Designing a minibinder against an Alcaligenes WG repeat-containing protein

The starting design was a 69-residue, largely helical minibinder aimed at a WG repeat-containing protein from Alcaligenes. All structures and binding effects described here came from computer models and should not be taken as experimental findings.

Target sequence: MVLLPVFSPIAQGQSLIQDEQGWVYVNERGEAVLRPFIYDNGPDYFEEGLARFVAKGKMGFHDQSLKIWIPARYDFAFPFVDGKAKVGMDCKLIPHGEHHSVHCQHWENISNPLTAPKDQPEN

Starting binder sequence: QPNFSPRFRELLRIVAEMLERGESFDAILEVYDRFKDAVFTKAEQRALRELLEPHNYVIPFPRSLRAQQ

Computed backbone of the complex, before any changes:
């Protein structure tokens, strides 16, 4: 079986499969590693080196090697744009057919940890 | 903007004007549905997403996922 090197999860002995719960990244032993956020009926895009994932109903961010950089803490997270991502707590997703709007009681912007200088002070 | 198709530029202009007027997401989606058979590039999808996300609106693009695998 020939694998095309599109991005890193396959190249590192990890693969993306569908199981009864949906899309899941698995390791070389077939064990579940993490479940991507579902966008477009498939896994989230990588934006600025990070993609969203879901654990226990919360959202966080992982890199192409499946390393978690932002733990699953937020009720909703938008993708990174210009080094920042808007994230929310106490959220409801209101359906509009196959689309939705997001209403959160609290929003904040977080910085992309992949691009932060190592001496950068916290906020 | 860069290599956006004329049809996508039309959609983007209409949606931007509707957002400026404060029209509802449902009204915007009725317009978007007129373009749902169009194939948008990744750059076009990104531009529309970036226009909508400050308003907390999420539009998935059903055919884009295969390019990321």
């Amino acid at each position: 079986m020939v694998l095309l090197p599109v991005f890193s999860p396959i190249a590192q002995g990890q693969s993306l499969i569908q199981d009864e719960q949906g899309w899941v990244y698995v390791n070389e032993r077939g064990e579940a590693v993490l479940r991507p956020f579902i966008y477009d009926n498939g896994p989230d895009y990588f934006e600025e080196g990070l993609a969203r994932f879901v654990a226990k109903g919360k959202m966080g961010f992982h890199d192409q090697s499946l390393k978690i950089w932002i733990p699953a803490r937020y009720d909703f997270a938008f993708p990174f744009v210009d080094g920042k991502a808007k994230v929310g707590m106490d959220c409801k997703l209101i359906p509009h057919g196959e689309h939705h709007s997001v209403h959160c009681q609290h929003w904040e912007n977080i910085s992309n940890p992949l691009t932060a200088p190592k001496d950068q002070p916290e906020n | 903007q860069p290599n956006f198709s004329p049809r996508f530029r039309e959609l983007l202009r209409i949606v931007a004007e509707m957002l400026e007027r404060g029209e509802s997401f449902d009204a915007i989606l009725e317009v978007y549905d007129r373009f749902k058979d169009a194939v948008f590039t990744k750059a076009e999808q990104r531009a529309l997403r970036e226009l909508l996300e400050p308003h907390n609106y999420v539009i998935p693009f059903p055919r884009s996922l295969r390019a990321q695998q």

From the binder's second helix, Phe25, Leu29 and Tyr32 lay against a target strand bearing His96, His99 and His100, and Asp26 hydrogen-bonded to His96. From its third helix, Arg46 and Arg49 formed salt bridges with target Glu47, while Glu50 and Glu53 rested on target Val81 and Phe78, respectively. In the loop that followed, binder Asn56 and Val58 paired backbone to backbone with target Val102 and His100, and binder Ile59 and Phe61 hydrogen-bonded through their backbones to target Tyr39 and Asp40. Mutations were made in the binder, always on the current lead, the best design up to that point.

Trial 1 changed leucine 29 to glycine, and predicted affinity for the target decreased. Leu29 had packed against target His96 and His99, whereas the variant could not be placed on the target with confidence. Glycine has no side chain to cover those rings and tends to destabilize helices, so either effect may have contributed. The starting design remained the lead.

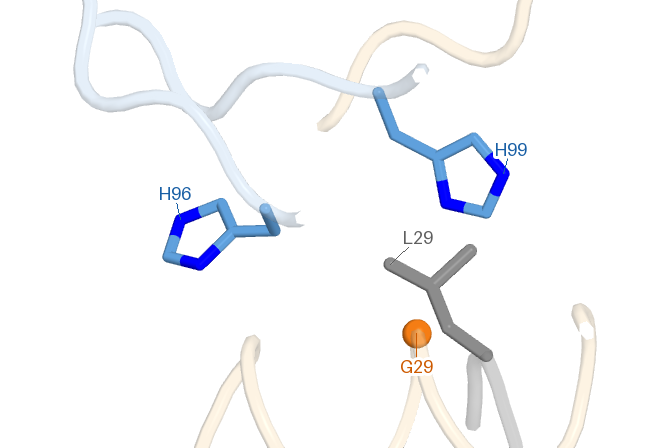
Leucine 29 to glycine near target His96 and His99, with the old side chain in gray, the new residue in orange and target residues in blue. These views use one predicted model apiece and draw its polar contacts as dashes; some don't hold up in repeat predictions, and the text doesn't count them.

Trial 2 changed proline 60 to asparagine, yielding a binder predicted to grip the target far more firmly. Pro60 had simply rested on target His99. Asn60 hydrogen-bonded to the backbone of target Asp40, packed against Glu98 and made a backbone hydrogen bond to His99, although binder Tyr32 slipped away from that histidine. Proline lacks both a backbone NH and a polar side chain, so asparagine probably suited a spot rich in hydrogen-bonding partners. This variant became the current lead.

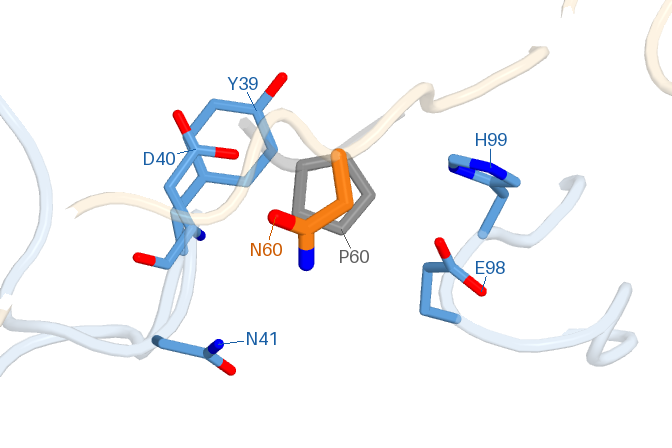
Proline 60 to asparagine, with target Tyr39, Asp40, Asn41, Glu98 and His99.

Trial 3 combined tyrosine 32 to histidine, arginine 46 to histidine, proline 62 to isoleucine and leucine 65 to valine. The variant was predicted to bind much worse, and no reliable binding arrangement emerged. In the lead, Arg46 had paired with target Glu47 and Leu65 had packed on target Phe7 and Asn41, while the other two residues only grazed the target. Histidine is shorter than arginine and mostly uncharged, making loss of the salt bridge a plausible cause, though no mutation could be singled out.

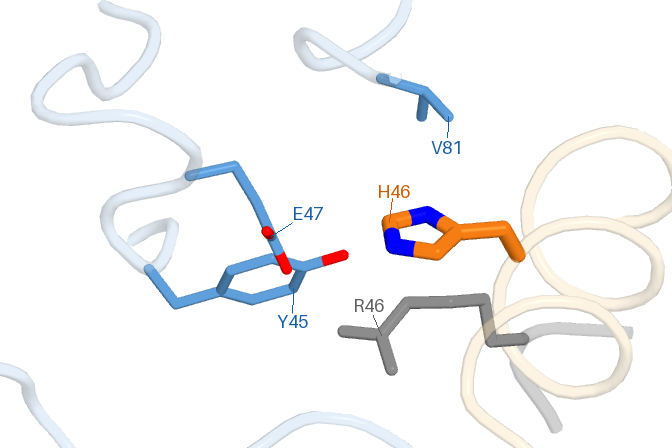
Arginine 46 to histidine, with target Tyr45, Glu47 and Val81.

Trial 4 changed leucine 29 to tyrosine, arginine 49 to tyrosine, glutamate 50 to glutamine and valine 58 to alanine. In predicted binding, the current lead held a large advantage, and the variant's placement was uncertain. Val58 had nestled among target Tyr39, Phe76, Phe78 and His100, a space alanine would probably underfill. Tyrosine at 49 could not reproduce the arginine's salt bridge, by then with target Asp40, and tyrosine at 29 may have fitted poorly against the histidines.

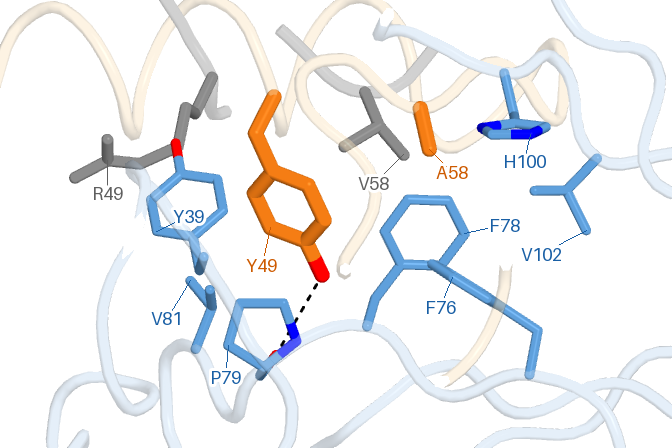
Valine 58 to alanine and arginine 49 to tyrosine, with target Tyr39, Phe76, Phe78, Pro79, Val81, His100 and Val102.

Trial 5 changed lysine 42 to leucine, glutamine 45 to methionine, glutamate 50 to threonine and glutamate 53 to alanine. After these mutations, the binder was predicted to bind more tightly. Leu42 packed on target Tyr45, where lysine had made no lasting contact, while Met45 stayed out of the interface. Thr50 only brushed target Val81, and Ala53 preserved both the packing on Phe78 and the backbone hydrogen bond to Lys86. Binder Arg49 moved from target Tyr39 and Asp40 to Glu47 and Pro79, and binder Asn60 lost its bond to Asp40.

New nonpolar packing may have helped, as may removing acids from a helix facing target Glu47, but their contributions could not be separated. All four mutations were carried forward in the new lead.

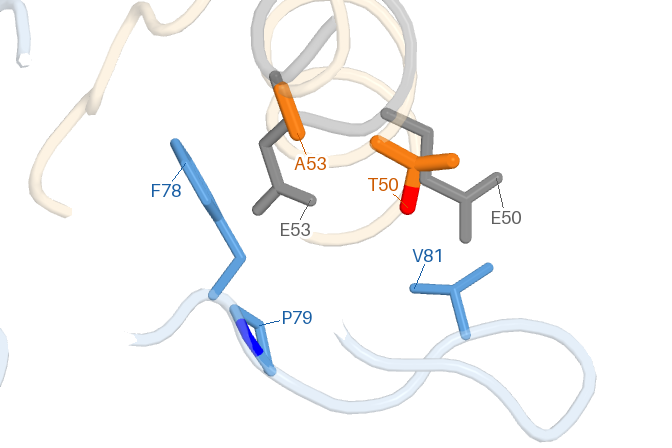
Glutamate 53 to alanine and glutamate 50 to threonine, with target Phe78, Pro79 and Val81.

Trial 6 changed phenylalanine 35 to tyrosine, and predicted affinity was essentially maintained. Neither residue at this second-helix position made a persistent contact with the target, so the added hydroxyl apparently had little to offer. The mutation was not kept.

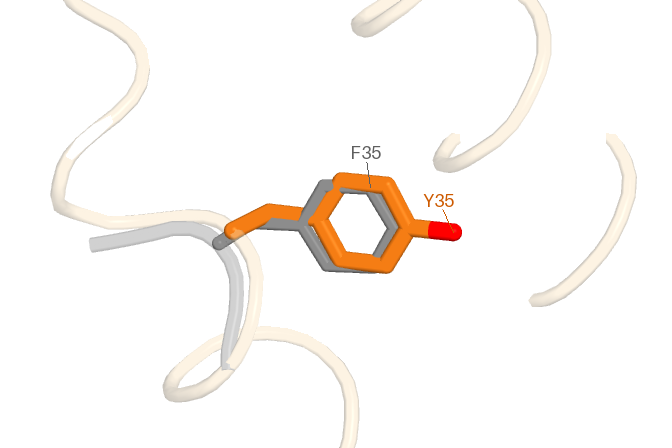
Phenylalanine 35 to tyrosine, with no target residue near enough to draw.

Trial 7 changed phenylalanine 25 to glutamine, leucine 29 to valine, arginine 46 to tyrosine and asparagine 60 to aspartate. This yielded a binder expected to grip far less firmly, with no dependable position on the target. Phe25 and Leu29 had covered the target's histidine patch, and Arg46 had engaged target Glu47 and the backbone of Phe46. Asn60 had been hydrogen-bonding to the backbone of target Glu98; aspartate's side chain cannot normally donate such a bond and would bring like charges together. Any of these changes could have mattered.

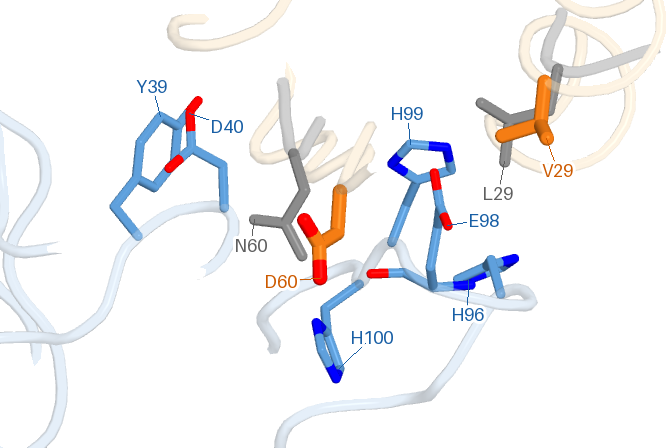
Asparagine 60 to aspartate and leucine 29 to valine, with the variant overlaid on the earlier design's pose beside target Tyr39, Asp40, His96, Glu98, His99 and His100.

Trial 8 changed phenylalanine 61 to leucine, arginine 63 to asparagine, leucine 65 to glutamate and arginine 66 to tyrosine. The variant was predicted to bind much worse. Leu61 retained the phenylalanine's packing on target Tyr39, Asp40 and Tyr45, and positions 63 and 65 had been marginal. The clearest difference lay in the fourth helix, where Arg66 had made a salt bridge with target Asp40 and hydrogen bonds to the backbones of Tyr39 and Pro43. Tyr66 merely packed on target Leu16, Gly42 and Pro43. Losing that polar network was a likely cause, despite a new bond from binder Ser64 to the Asp40 backbone.

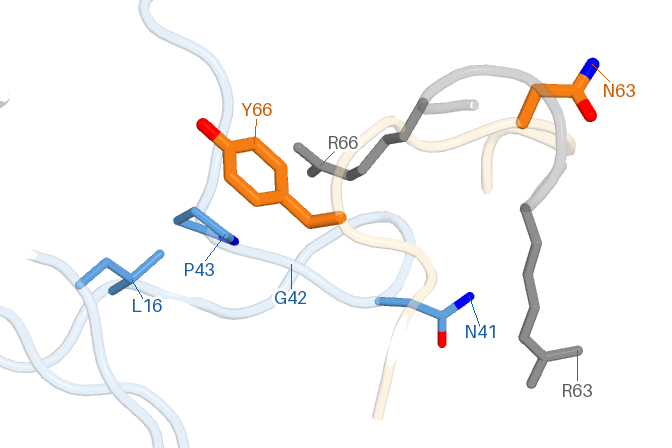
Arginine 66 to tyrosine and arginine 63 to asparagine, with the old binder overlaid on the new pose beside target Leu16, Asn41, Gly42 and Pro43.

Trial 9 changed aspartate 26 to asparagine, leucine 29 to histidine, arginine 49 to lysine and proline 62 to tyrosine. The binding prediction strongly favored the current lead, and the variant's pose was unresolved. Asp26 and Leu29 had engaged target His96 and His99, Arg49 had paired with Glu47, and Pro62 had hardly touched the target. Lysine preserved the charge at 49, but histidine made position 29 more polar. Disturbed packing there would fit the earlier Leu29 variants, although it remained only one candidate.

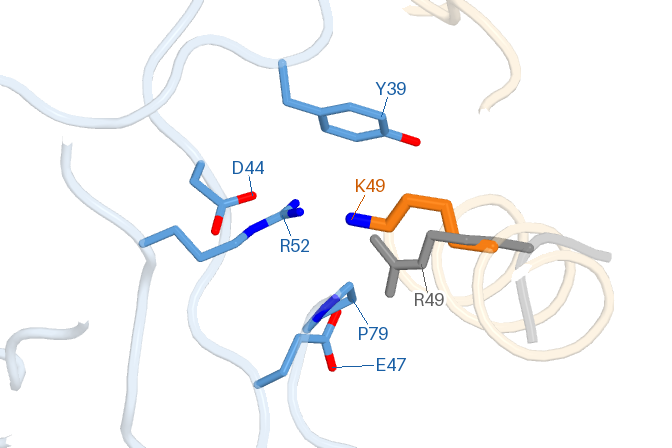
Arginine 49 to lysine, with target Tyr39, Asp44, Glu47, Arg52 and Pro79.

Trial 10 changed leucine 11 to methionine, threonine 50 to arginine, alanine 53 to tyrosine and leucine 65 to arginine. Afterward, the binder was expected to bind about as before. Arg50 formed a salt bridge with target Glu47 and packed on Val81, and Tyr53 spread across Phe78, Pro79 and Val81. Met11 and Arg65 had no stable target partners. Meanwhile, binder Arg49 traded Glu47 and Pro79 for Tyr39 and Asp40, and binder Val58 lost contact with target Phe76. Gains and losses may have canceled, and the lead was unchanged.

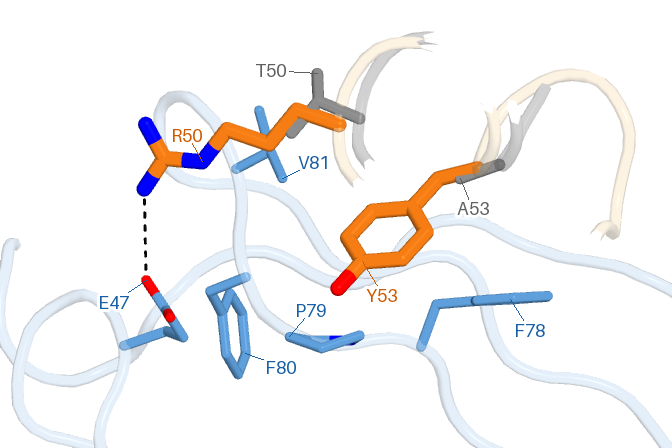
Alanine 53 to tyrosine and threonine 50 to arginine, with target Glu47, Phe78, Pro79, Phe80 and Val81.

Trial 11 changed tyrosine 32 to phenylalanine, leucine 42 to aspartate, threonine 50 to glutamate and alanine 53 to tyrosine. Predicted affinity stayed about level. Phe32 made no steady contact, Asp42 gave up the packing on target Tyr45, and Glu50 regained Val81 while sitting near the like-charged Glu47. Tyr53 again covered target Phe78, Pro79 and Val81, perhaps compensating. The result suggested that neither Leu42 nor Thr50 was indispensable, but the lead stayed in place.

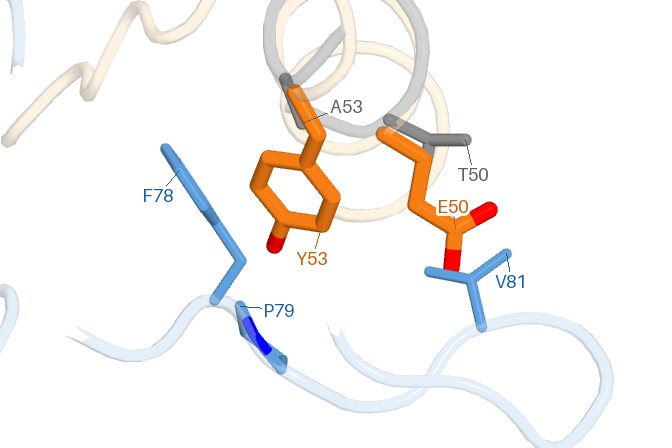
Alanine 53 to tyrosine and threonine 50 to glutamate, with target Phe78, Pro79 and Val81.

Trial 12 changed valine 39 to glycine, yielding a binder predicted to grip about as firmly as the lead, which was retained. This loop position made no sustained target contact before or after. Unlike at Leu29, glycine here removed no interface packing, which probably explained the tolerance.

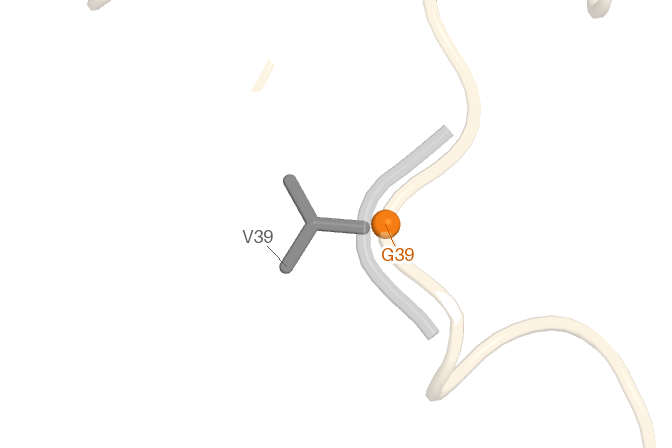
Valine 39 to glycine, with no target residue within drawing range.

Trial 13 changed phenylalanine 25 to leucine, proline 54 to serine, asparagine 56 to threonine and leucine 65 to alanine. The variant bound much worse in the prediction. Leu25 reached only target His96, whereas phenylalanine had also covered His99 and His100. Both Pro54's backbone and Asn56 had hydrogen-bonded to target Lys86, and those bonds disappeared, although Thr56 still engaged Val102 and Trp107. Ala65 lost only a glancing contact. Reduced histidine coverage and a looser hold on Lys86 were both plausible causes.

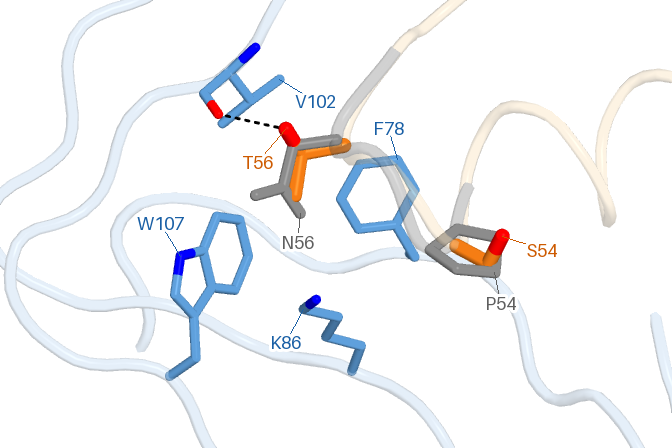
Asparagine 56 to threonine and proline 54 to serine, with target Phe78, Lys86, Val102 and Trp107.

Trial 14 changed aspartate 33 to glutamate, and in predicted binding the variant and the lead were tied. Lengthening this second-helix side chain kept its charge and brought it no lasting target partner, so the mutation was left behind.

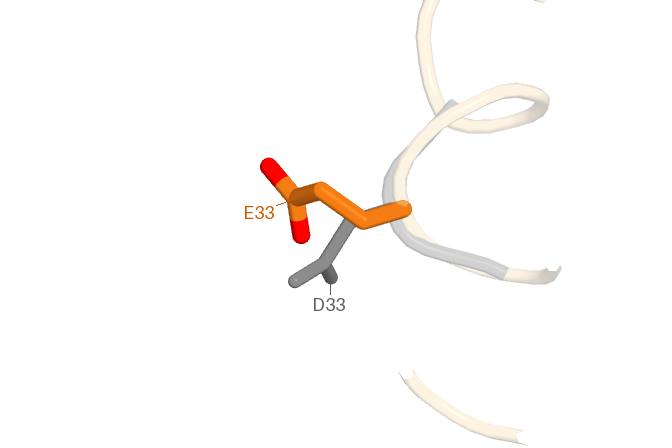
Aspartate 33 to glutamate, with no target residue close enough to show.

Trial 15 changed glutamine 1 to glycine, after which the binder was predicted to bind much as before. The amino-terminal residue had no steady hold on the target in either form, and the lead kept its glutamine.

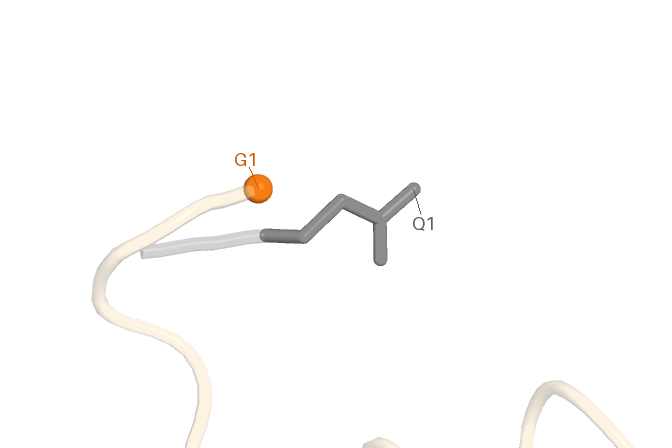
Glutamine 1 to glycine, with no target residue near enough to appear.

Trial 16 changed phenylalanine 25 to methionine, alanine 53 to proline, valine 58 to tyrosine and arginine 63 to phenylalanine. Predicted affinity fell sharply, and the complex could not be modelled with confidence. Methionine removed the ring that had lain on the target histidines, proline may have distorted the third helix beside target Phe78, and tyrosine may have been too large for Val58's place among Phe76, Phe78 and His100. Arg63 had been only peripheral.

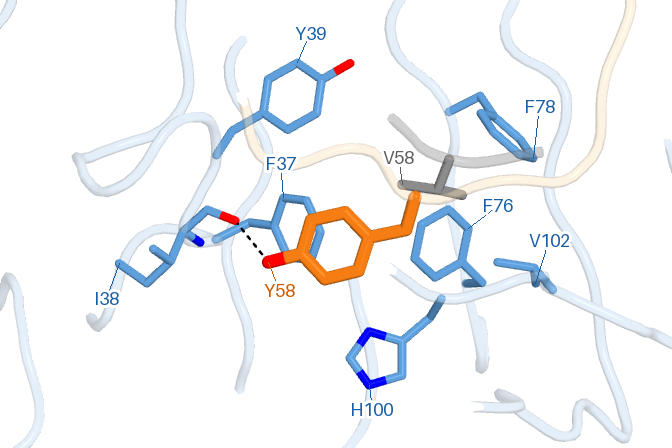
Valine 58 to tyrosine, with target Phe37, Ile38, Tyr39, Phe76, Phe78, His100 and Val102.

Trial 17 changed arginine 49 to lysine, alanine 53 to serine, asparagine 56 to histidine and valine 58 to leucine. This yielded a binder predicted to grip less firmly. His56 and Leu58 kept their hydrogen bonds and actually touched more of the target. However, Lys49 paired with target Asp40 instead of Glu47, Ser53 lost the backbone bond to Lys86, and binder Phe61 came off target Tyr39 and Tyr45. The larger loop residues may have shifted the fit, though the contacts did not settle the cause.

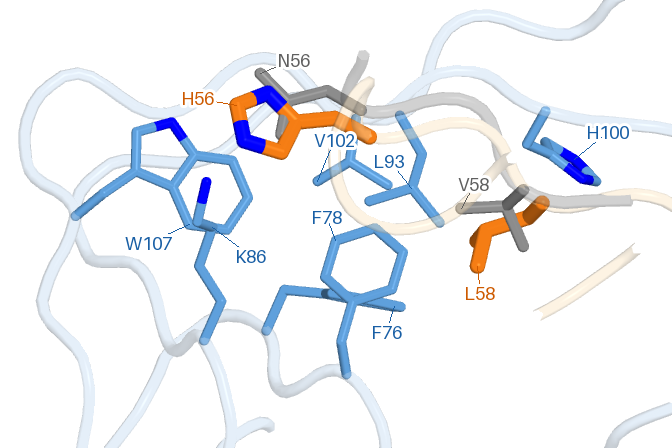
Asparagine 56 to histidine and valine 58 to leucine, with target Phe76, Phe78, Lys86, Leu93, His100, Val102 and Trp107.

Trial 18 changed proline 54 to valine, tyrosine 57 to threonine, valine 58 to isoleucine and leucine 65 to arginine. The variant was predicted to bind much worse. Val54 lost the backbone bond to target Lys86, and Thr57 lost the tyrosine's packing on Ser101. Ile58 additionally reached target Tyr39 and Val102, but binder Phe61 again left Tyr39 and Tyr45. Since Arg65 had been tolerated in trial 10, the loop mutations were the likelier cause.

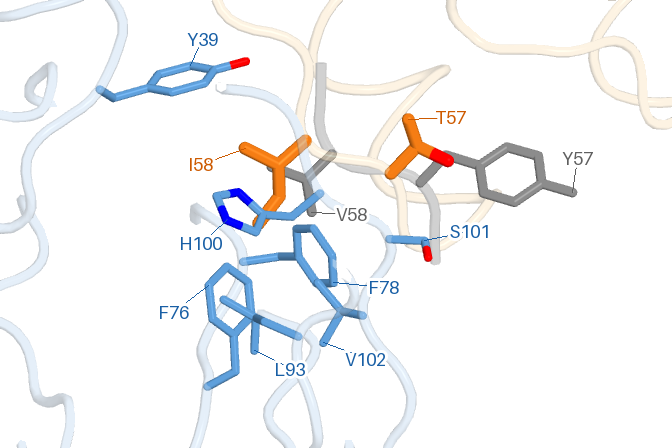
Valine 58 to isoleucine and tyrosine 57 to threonine, with target Tyr39, Phe76, Phe78, Leu93, His100, Ser101 and Val102.

The best design overall was the lead from trial 5, carrying Leu42, Met45, Thr50, Ala53 and Asn60. It was predicted to bind far better than the starting design, with a confidently modelled interface that also included a salt bridge from binder Lys36 to target Glu98.

Final binder sequence: QPNFSPRFRELLRIVAEMLERGESFDAILEVYDRFKDAVFTLAEMRALRTLLAPHNYVINFPRSLRAQQ

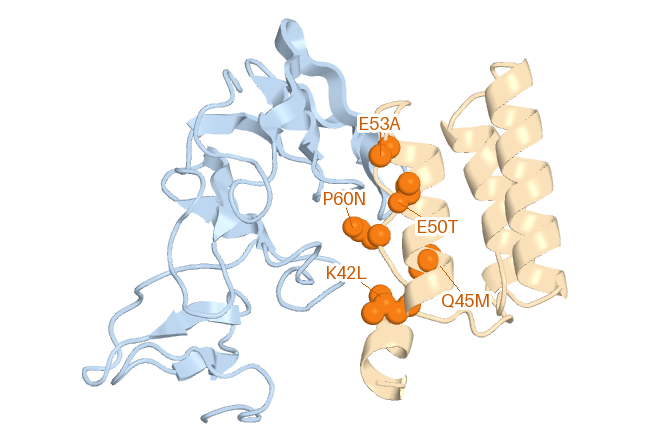
The whole final complex, with the target in pale blue, the binder in pale orange and side chains that differ from the start as orange spheres.

The predictions favored a binder whose loop paired with the target's backbone at His100 and Val102. That loop was best served by Pro54 and Asn56 holding target Lys86, a compact valine at 58 against Phe76 and Phe78, and a hydrogen-bonding asparagine at 60 beside Glu98 and His99. The target's histidine patch favored aromatic Phe25 and aliphatic Leu29, while its acidic Glu47 and Asp40 favored the binder's arginines at 46, 49 and 66. Only positions 29 and 60 among these were tested alone, so the other preferences were inferred from grouped mutations.

Binder positions 42 and 50 accepted varied side chains, position 53 accommodated alanine or tyrosine, and single mutations away from the interface made little difference. The predictions argued against thinning the cover over the histidines, replacing the interface arginines, giving up the bonds to Lys86, or making residue 58 smaller or larger, even where a larger side chain touched more of the target.